Side-chain replacements in a minibinder against a nitrogen starvation response protein

The target was the MSMEG_0570 family nitrogen starvation response protein from Synechococcales.

Target sequence: MPEVLLELHWPDGEASRFYSPSTIVYEFLKPGQTLTIAELEQRGLAALSEASERVRARYGFACTRTDEEASKLQQRLARYGRTDTVEVREFSHTHHPSSG

Starting binder sequence: PSVASIIERFIRRNRREYPELARQLEGLLRKIPNDDELLIEGLEHMERSHPEHADKVRELLRIVGREMN

Predicted complex (target, then binder):
């Protein structure tokens, strides 16, 4: 079961990583999407809940990392106003190419 | 030896010190009672999705690798 790592670009210019143990996350958060803080709270927590259920359905154990992700998300969301926006990106190791 | 039997032995040896890990491994065996490849896939996923148990799961994966070779 492939895992997903997304990058969230916050209103203050910070970026953070968002881990999901399942590709089901793409049903909730799409790269290129811009969401309000309120929408990200709803969709992000739902995505982690569904991803954890997918792990349990396939392997019979609970995913503890999704609990950590949910706590980190909620803590960070509290820094911003409900109508501020966050951009969703694919996770990338961005390097400035020397020849490209 | 089967991967399930190796996991069962690991559970017995570690249940007292690692009761939560033992419960998670029992859940894996209940869902996947006898499919070596899928059990290994599940252990590899557990190593990544349970950072609090990663060292012990890695130890189990090494035991599996030795005994299944």
């Amino acid at each position: 079961m492939p895992e997903v790592l997304l990058e969230l670009h916050w209103p203050d210019g910070e970026a953070s990583r968002f881990y999901s143990p399942s590709t089901i996350v793409y049903e909730f958060l799409k790269p290129g999407q811009t969401l309000t803080i309120a929408e990200l709270e709803q969709r992000g927590l739902a995505a982690l809940s569904e991803a954890s259920e997918r792990v349990r359905a396939r392997y019979g154990f609970a995913c503890t990392r999704t609990d950590e992700e949910a706590s980190k998300l909620q803590q960070r969301l509290a820094r911003y106003g409900r109508t501020d926006t966050v951009e969703v990106r694919e996770f990338s190791h961005t390097h400035h190419p020397s020849s490209g | 030896p089967s991967v399930a039997s190796i996991i069962e032995r690991f559970i017995r040896r570690n249940r007292r010190e690692y009761p939560e890990l033992a419960r998670q491994l029992e859940g894996l065996l209940r869902k996947i009672p006898n499919d070596d490849e899928l059990l290994i896939e599940g252990l590899e996923h557990m190593e990544r999705s349970h950072p609090e148990h990663a060292d012990k799961v890695r130890e189990l994966l090494r035991i599996v690798g030795r005994e299944m070779n």

All structures and binding changes were predicted by computer, and none was measured in the lab.

1. Compared with the starting design, the binder carrying I to L at position 40 and S to L at position 49 showed a predicted gain in affinity. Both lay in helix 3, but position 40 made no lasting contact before or after. S49 had hydrogen-bonded through its backbone to target T64 and R65. L49 kept those bonds and nestled among target Y19, P21, V55, F61 and C63. Filling this largely nonpolar pocket probably helped, although the replacements were not separated. The mutant became the working design.

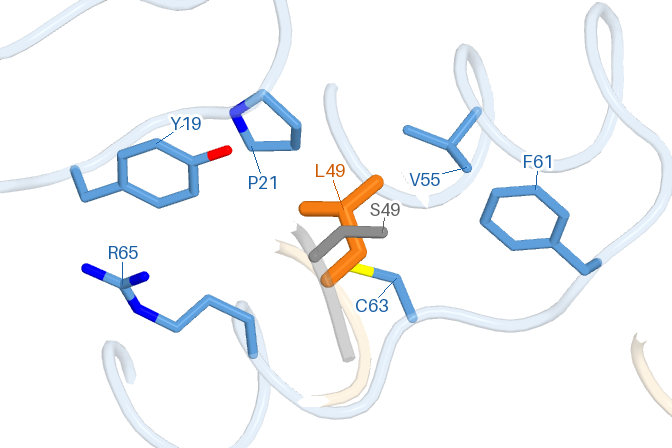
S to L at position 49 beside target Y19, P21, V55, F61 and C63, with the old side chain gray, the new one orange and target residues blue. These views use one predicted model apiece and draw its polar contacts as dashes; the text goes by what most predictions agree on, which may be fewer bonds.

2. The next mutant had I to M at position 32 and R to K at position 48; predicted affinity decreased relative to the working design. The binder's loop residue 32 still touched target Y59, and K48 in helix 3 kept the salt bridge to target E3, so the contacts did not explain the loss. Neither replacement was kept.

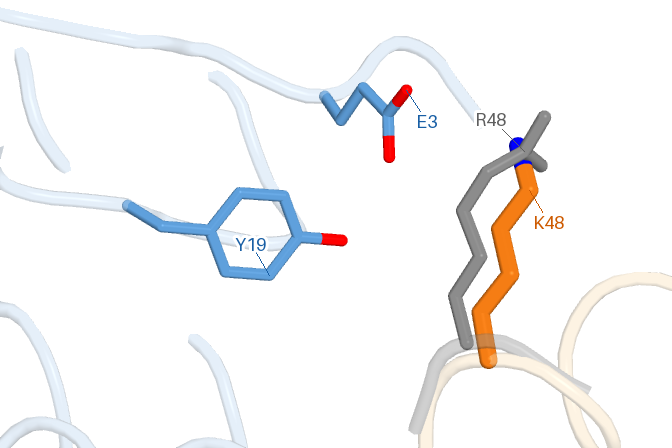
R to K at position 48, near target E3 and Y19.

3. Carrying M to G at position 46 and P to H at position 51, the binder formed a far weaker predicted interaction, and both replacements were dropped. M46 in helix 3 had rested against target F61, and P51 in the following loop against target R65. The mutant could not be placed reliably. Glycine may have removed nonpolar contact and loosened the helix, but its share of the loss was unknown.

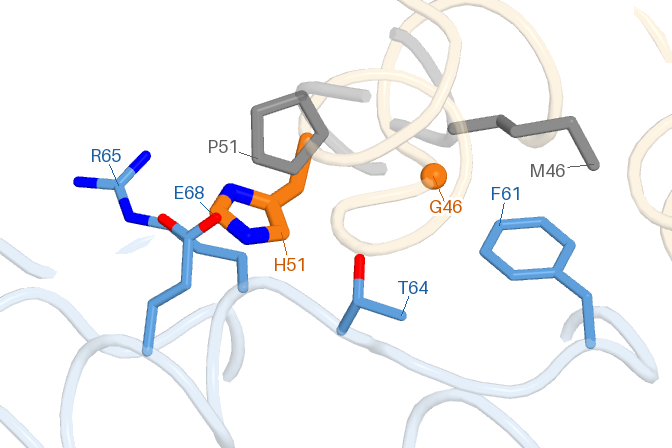
M to G at position 46 and P to H at position 51, laid onto the earlier pose near target F61, T64 and R65.

4. The computed verdict on H to Y at position 45 with M to D at position 46 was greatly reduced binding, and the pair was discarded. H45 in helix 3 had hydrogen-bonded to target E3, Y59 and the M1 backbone. No dependable complex emerged. A charge beside target F61 was a plausible cost, though the tyrosine could also have contributed.

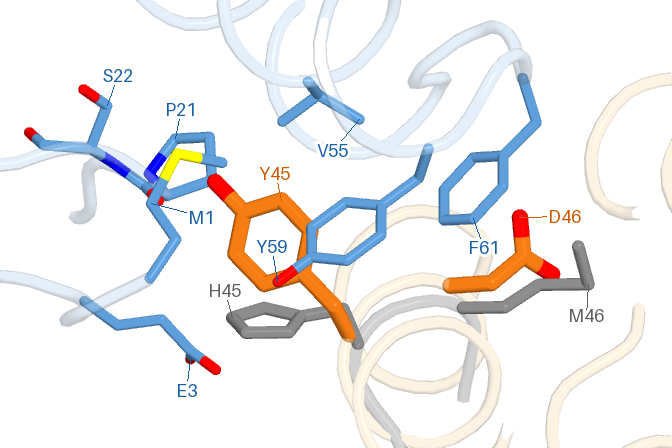
H to Y at position 45 and M to D at position 46, laid onto the earlier pose near target M1, E3, Y59 and F61.

5. In comparison to the working design, the binder with R to Y at position 48 showed a predicted loss of affinity. The tyrosine lay against target Y19 and R65 and hydrogen-bonded to the latter, but gave up the salt bridge to target E3. The charge pair was apparently worth more than the new contacts, and R48 stayed.

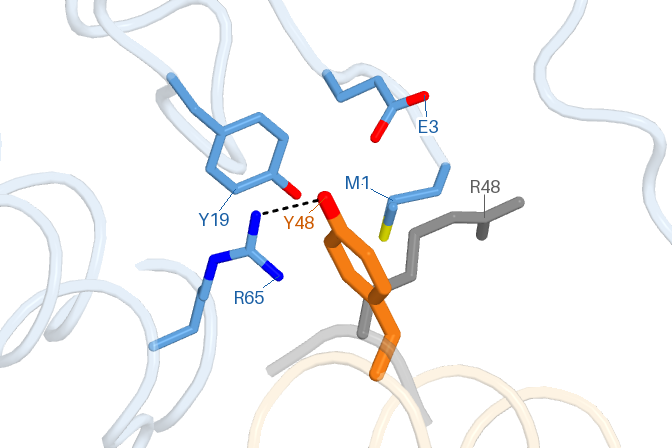
R to Y at position 48, near target E3, Y19 and R65.

6. This mutant had E to F at position 41 and L to Y at position 49; predicted affinity fell sharply, and both were rejected. E41 in helix 3 had formed a salt bridge with target R58 and a hydrogen bond with target Y59. Phenylalanine could supply neither, and tyrosine may have overfilled the pocket around position 49. The mutant's placement was too uncertain to check either idea.

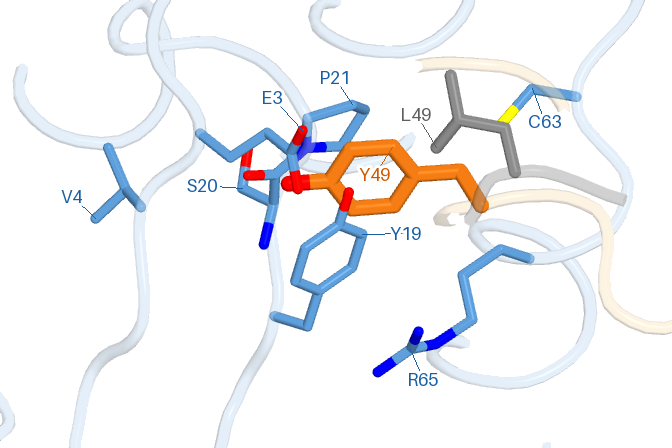
L to Y at position 49, laid onto the earlier pose near target Y19, P21, C63 and R65.

7. With E to L at position 52, the binder's modelled interaction was weaker than that of the working design. E52, in the loop after helix 3, had touched and hydrogen-bonded to target T64, whereas leucine found no consistent partner. The lost polar contact was the likely cause, and E52 was retained.

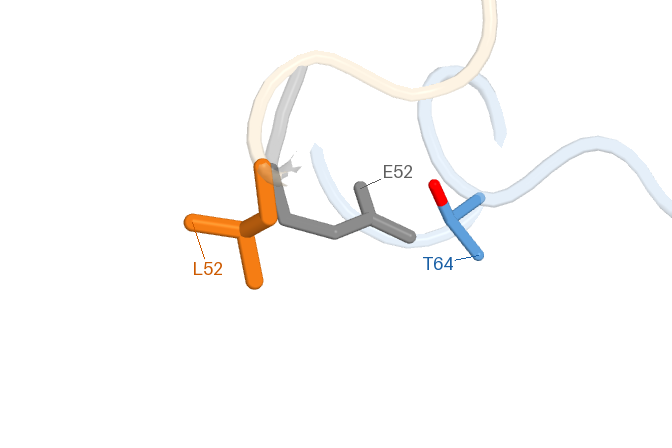
E to L at position 52, near target T64.

8. The prediction for H to M at position 45 was improved binding. Methionine gave up the histidine's hydrogen bonds to target M1, E3 and Y59, yet still lay against E3 and Y59. A flexible nonpolar chain may have suited this spot because partly buried hydrogen bonds do not always repay the cost of shedding water. M45 entered the working design.

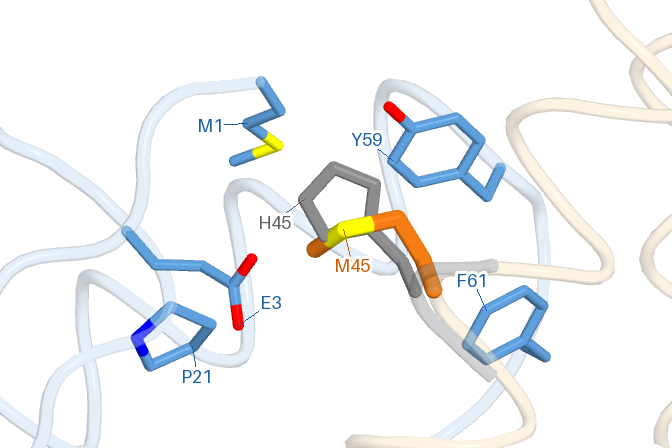
H to M at position 45, near target M1, E3, P21, Y59 and F61.

9. Against the updated working design, the binder carrying R to D at position 48 lost predicted affinity. The salt bridge to target E3 gave way to two neighboring negative charges, and binder P51 lost contact with target R65. As with tyrosine, the result suggested a preference for positive charge opposite E3. Arginine was kept.

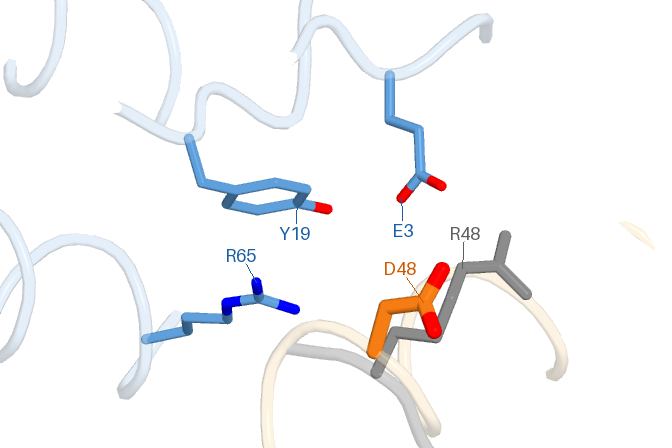
R to D at position 48, near target E3, Y19 and R65.

10. The replacement was K to W at position 31; computed affinity decreased. K31 in helix 2 had stretched along target R58, Y59 and G60 and hydrogen-bonded to the A57 backbone. Tryptophan kept that bond but leaned on A57 instead of R58. The rigid ring perhaps followed this surface less well, and it was not adopted.

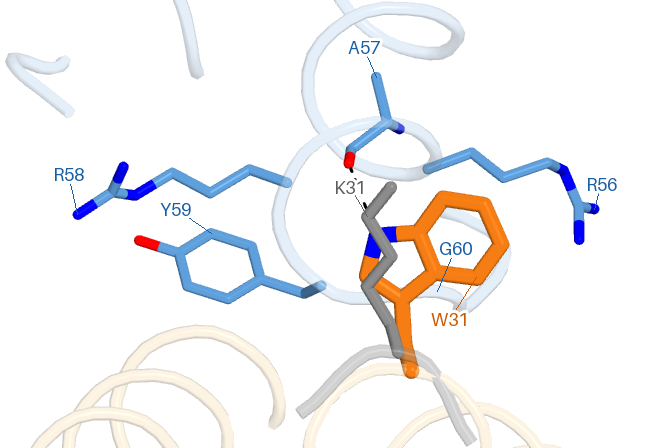
K to W at position 31, near target A57, R58, Y59 and G60.

11. Carrying K to E at position 31, the binder was predicted to interact far more weakly, so lysine stayed. Glutamate still touched target Y59 and G60 but lost the R58 contact and the bond to the A57 backbone. Carbonyl oxygens at the end of a helix favor donors and positive charge, which probably made a carboxylate a poor partner here.

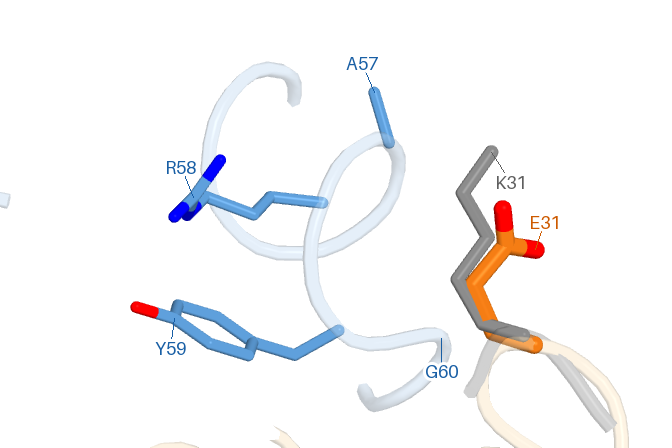
K to E at position 31, near target A57, R58, Y59 and G60.

12. The modelled verdict on L to V at position 28 with K to L at position 31 was reduced binding. In helix 2, L28 had spanned target Y59 and F61, while the shorter valine reached only F61. L31 still lay along target R58 to G60 but could not hydrogen-bond to A57. Either loss could have mattered, and both replacements were set aside.

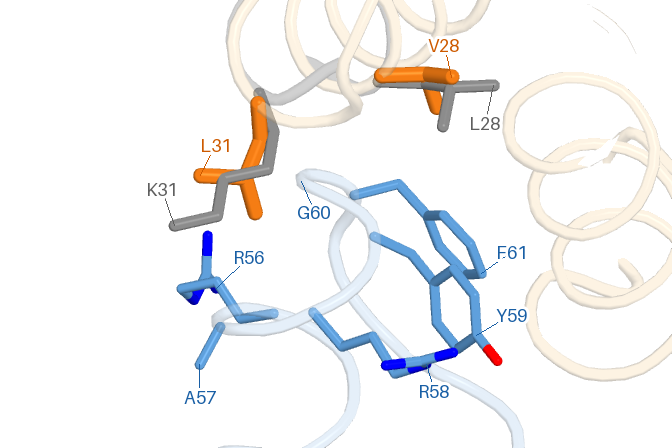
L to V at position 28 and K to L at position 31, near target A57 through F61.

13. Relative to the working design, the binder with L to V at position 49 gained predicted affinity. Valine kept the backbone bonds to target T64 and R65 and still met P21, F61 and C63, though no longer Y19 or V55. Meanwhile binder M45 left target E3 and reached M1, V55 and F61. The smaller side chain may have let its neighbor settle in. V49 was carried forward.

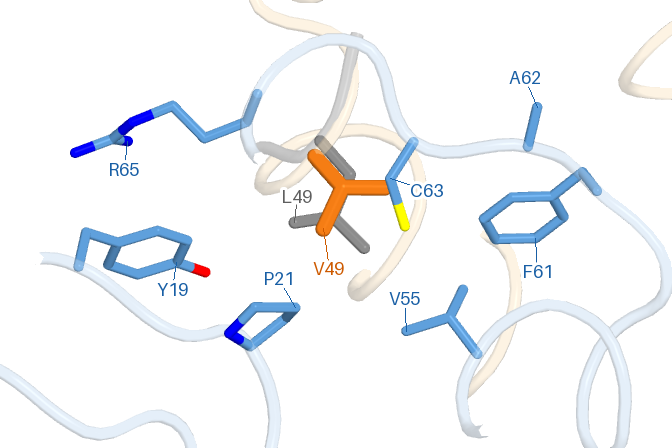
L to V at position 49, near target Y19, P21, V55, F61 and C63.

14. The mutant had V to S at position 49; predicted affinity dropped steeply. Serine preserved the backbone bonds and the contact with target C63 but lost P21 and F61. This single replacement pointed to the value of nonpolar filling in the pocket, and valine remained.

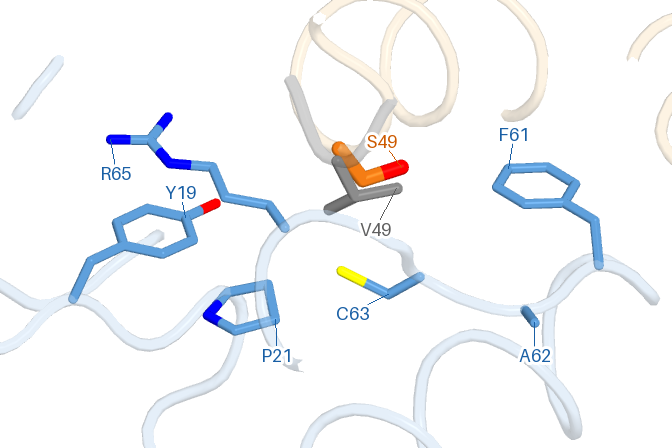
V to S at position 49, near target P21, F61 and C63.

15. With Q to E at position 24, the binder formed a predicted interaction that roughly matched the working design's. At this helix 2 position, both residues touched target F61 and hydrogen-bonded to the A62 backbone. The added charge seemed tolerated but brought no clear benefit, so Q24 stayed.

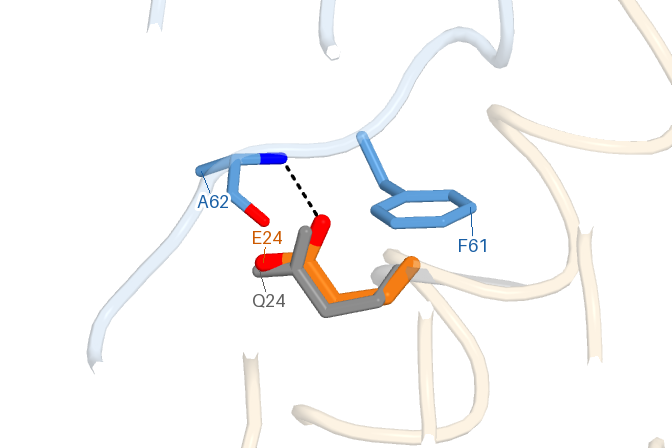
Q to E at position 24, near target F61 and A62.

16. For E to Y at position 41 with V to F at position 49, the computed verdict was much poorer binding, and neither was kept. No trustworthy bound arrangement was found. The binder had lost the charge that paired with target R58, and a ring may have crowded the pocket by target P21 and F61. As in mutant 6, the two effects could not be told apart.

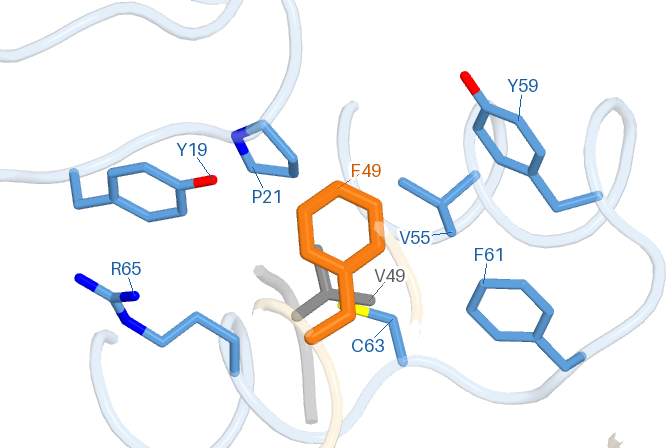
V to F at position 49, laid onto the earlier pose near target Y19, P21, F61 and C63.

17. Compared with the working design, the binder carrying M to D at position 46 and E to R at position 52 showed a large predicted loss of affinity. D46 still met target F61, now setting a charge against the ring, and R52 let go of target T64. Binder Q24 also lost its bond to target A62, and binder M45 its contact with target V55. Both replacements may have hurt, and both were dropped.

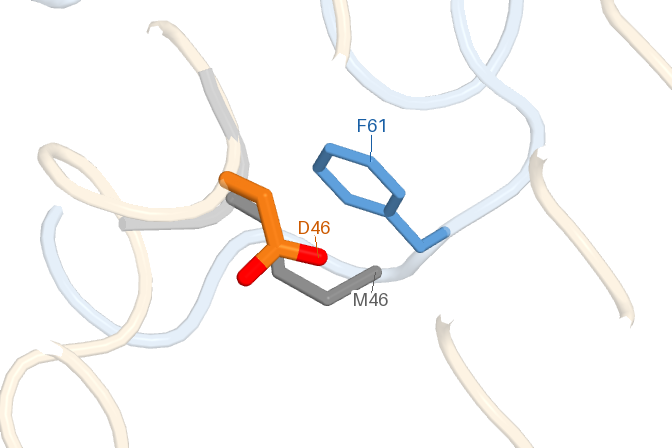
M to D at position 46, near target F61.

18. The replacement was K to R at position 31; expected affinity stayed about level. Arginine lost the contact with target R58 but preserved those with Y59 and G60 and the bond to the A57 backbone. This fitted a preference for a long, positively charged donor. The working design kept K31.

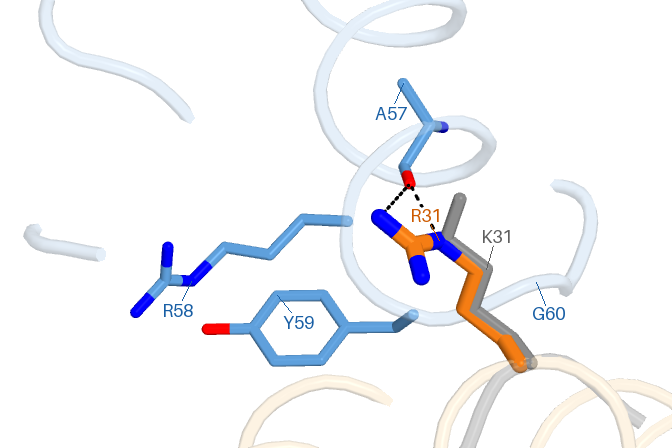
K to R at position 31, near target A57, R58, Y59 and G60.

19. Carrying L to F at position 28, the binder made a weaker predicted interaction. Phenylalanine touched target Y59 and F61 just as leucine had, so the contacts offered no clear explanation, though the ring may have fitted less comfortably. L28 was retained.

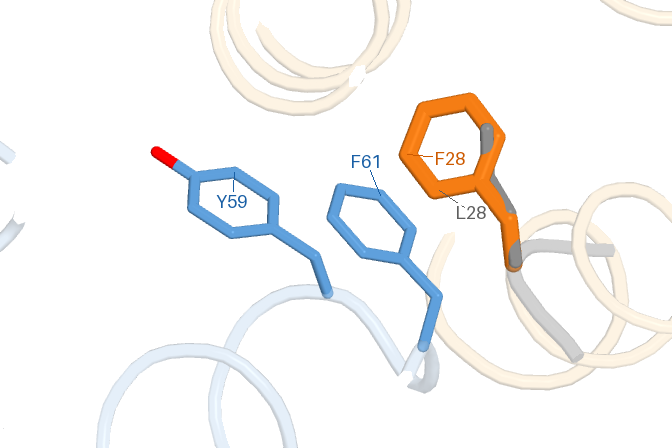
L to F at position 28, near target Y59 and F61.

The best design overall was mutant 13, which differed from the start by I to L at position 40, H to M at position 45 and S to V at position 49. It was predicted to bind far better than the starting design, and its interface was modelled with confidence.

Final binder sequence: PSVASIIERFIRRNRREYPELARQLEGLLRKIPNDDELLLEGLEMMERVHPEHADKVRELLRIVGREMN

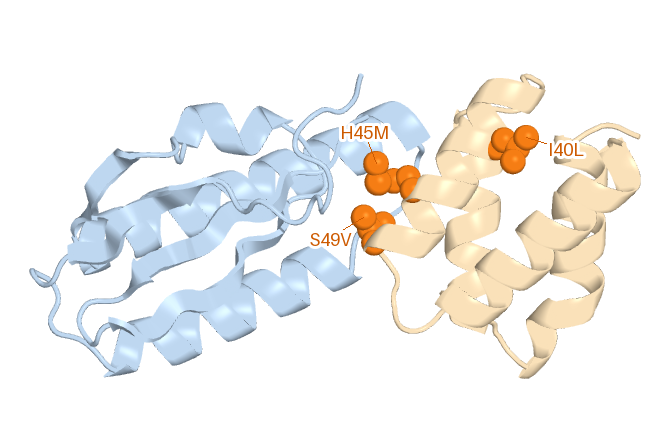
The whole final complex, with the target pale blue, the binder pale orange and the side chains that differ from the start as orange spheres.

The predictions favored moderately sized nonpolar side chains over the target patch formed by P21, V55, Y59, F61 and C63. Binder position 49, whose backbone bonded to target T64 and R65, did best with valine, less well with leucine and poorly with serine. Methionine was preferred to histidine at position 45. Binder L28, I32 and M46 completed the cover over target Y59 and F61, while L40 had no demonstrated role.

Around that core, the predictions favored matched polar partners on the binder: lysine or arginine at position 31 for the target A57 backbone, arginine at 48 for target E3, and glutamate at 52 for target T64. Binder E41 engaged target R58 and Y59 and seemed worth keeping, although it was never replaced alone. Position 24 accepted glutamine or glutamate.

Single replacements argued against acidic residues at binder positions 31 and 48, the aromatic rings tried at 28, 31 and 48, serine at 49 and leucine at 52. Rings at 41 and 49, and glycine or aspartate at 46, appeared only in double mutants, but each of those mutants was predicted to bind far more weakly.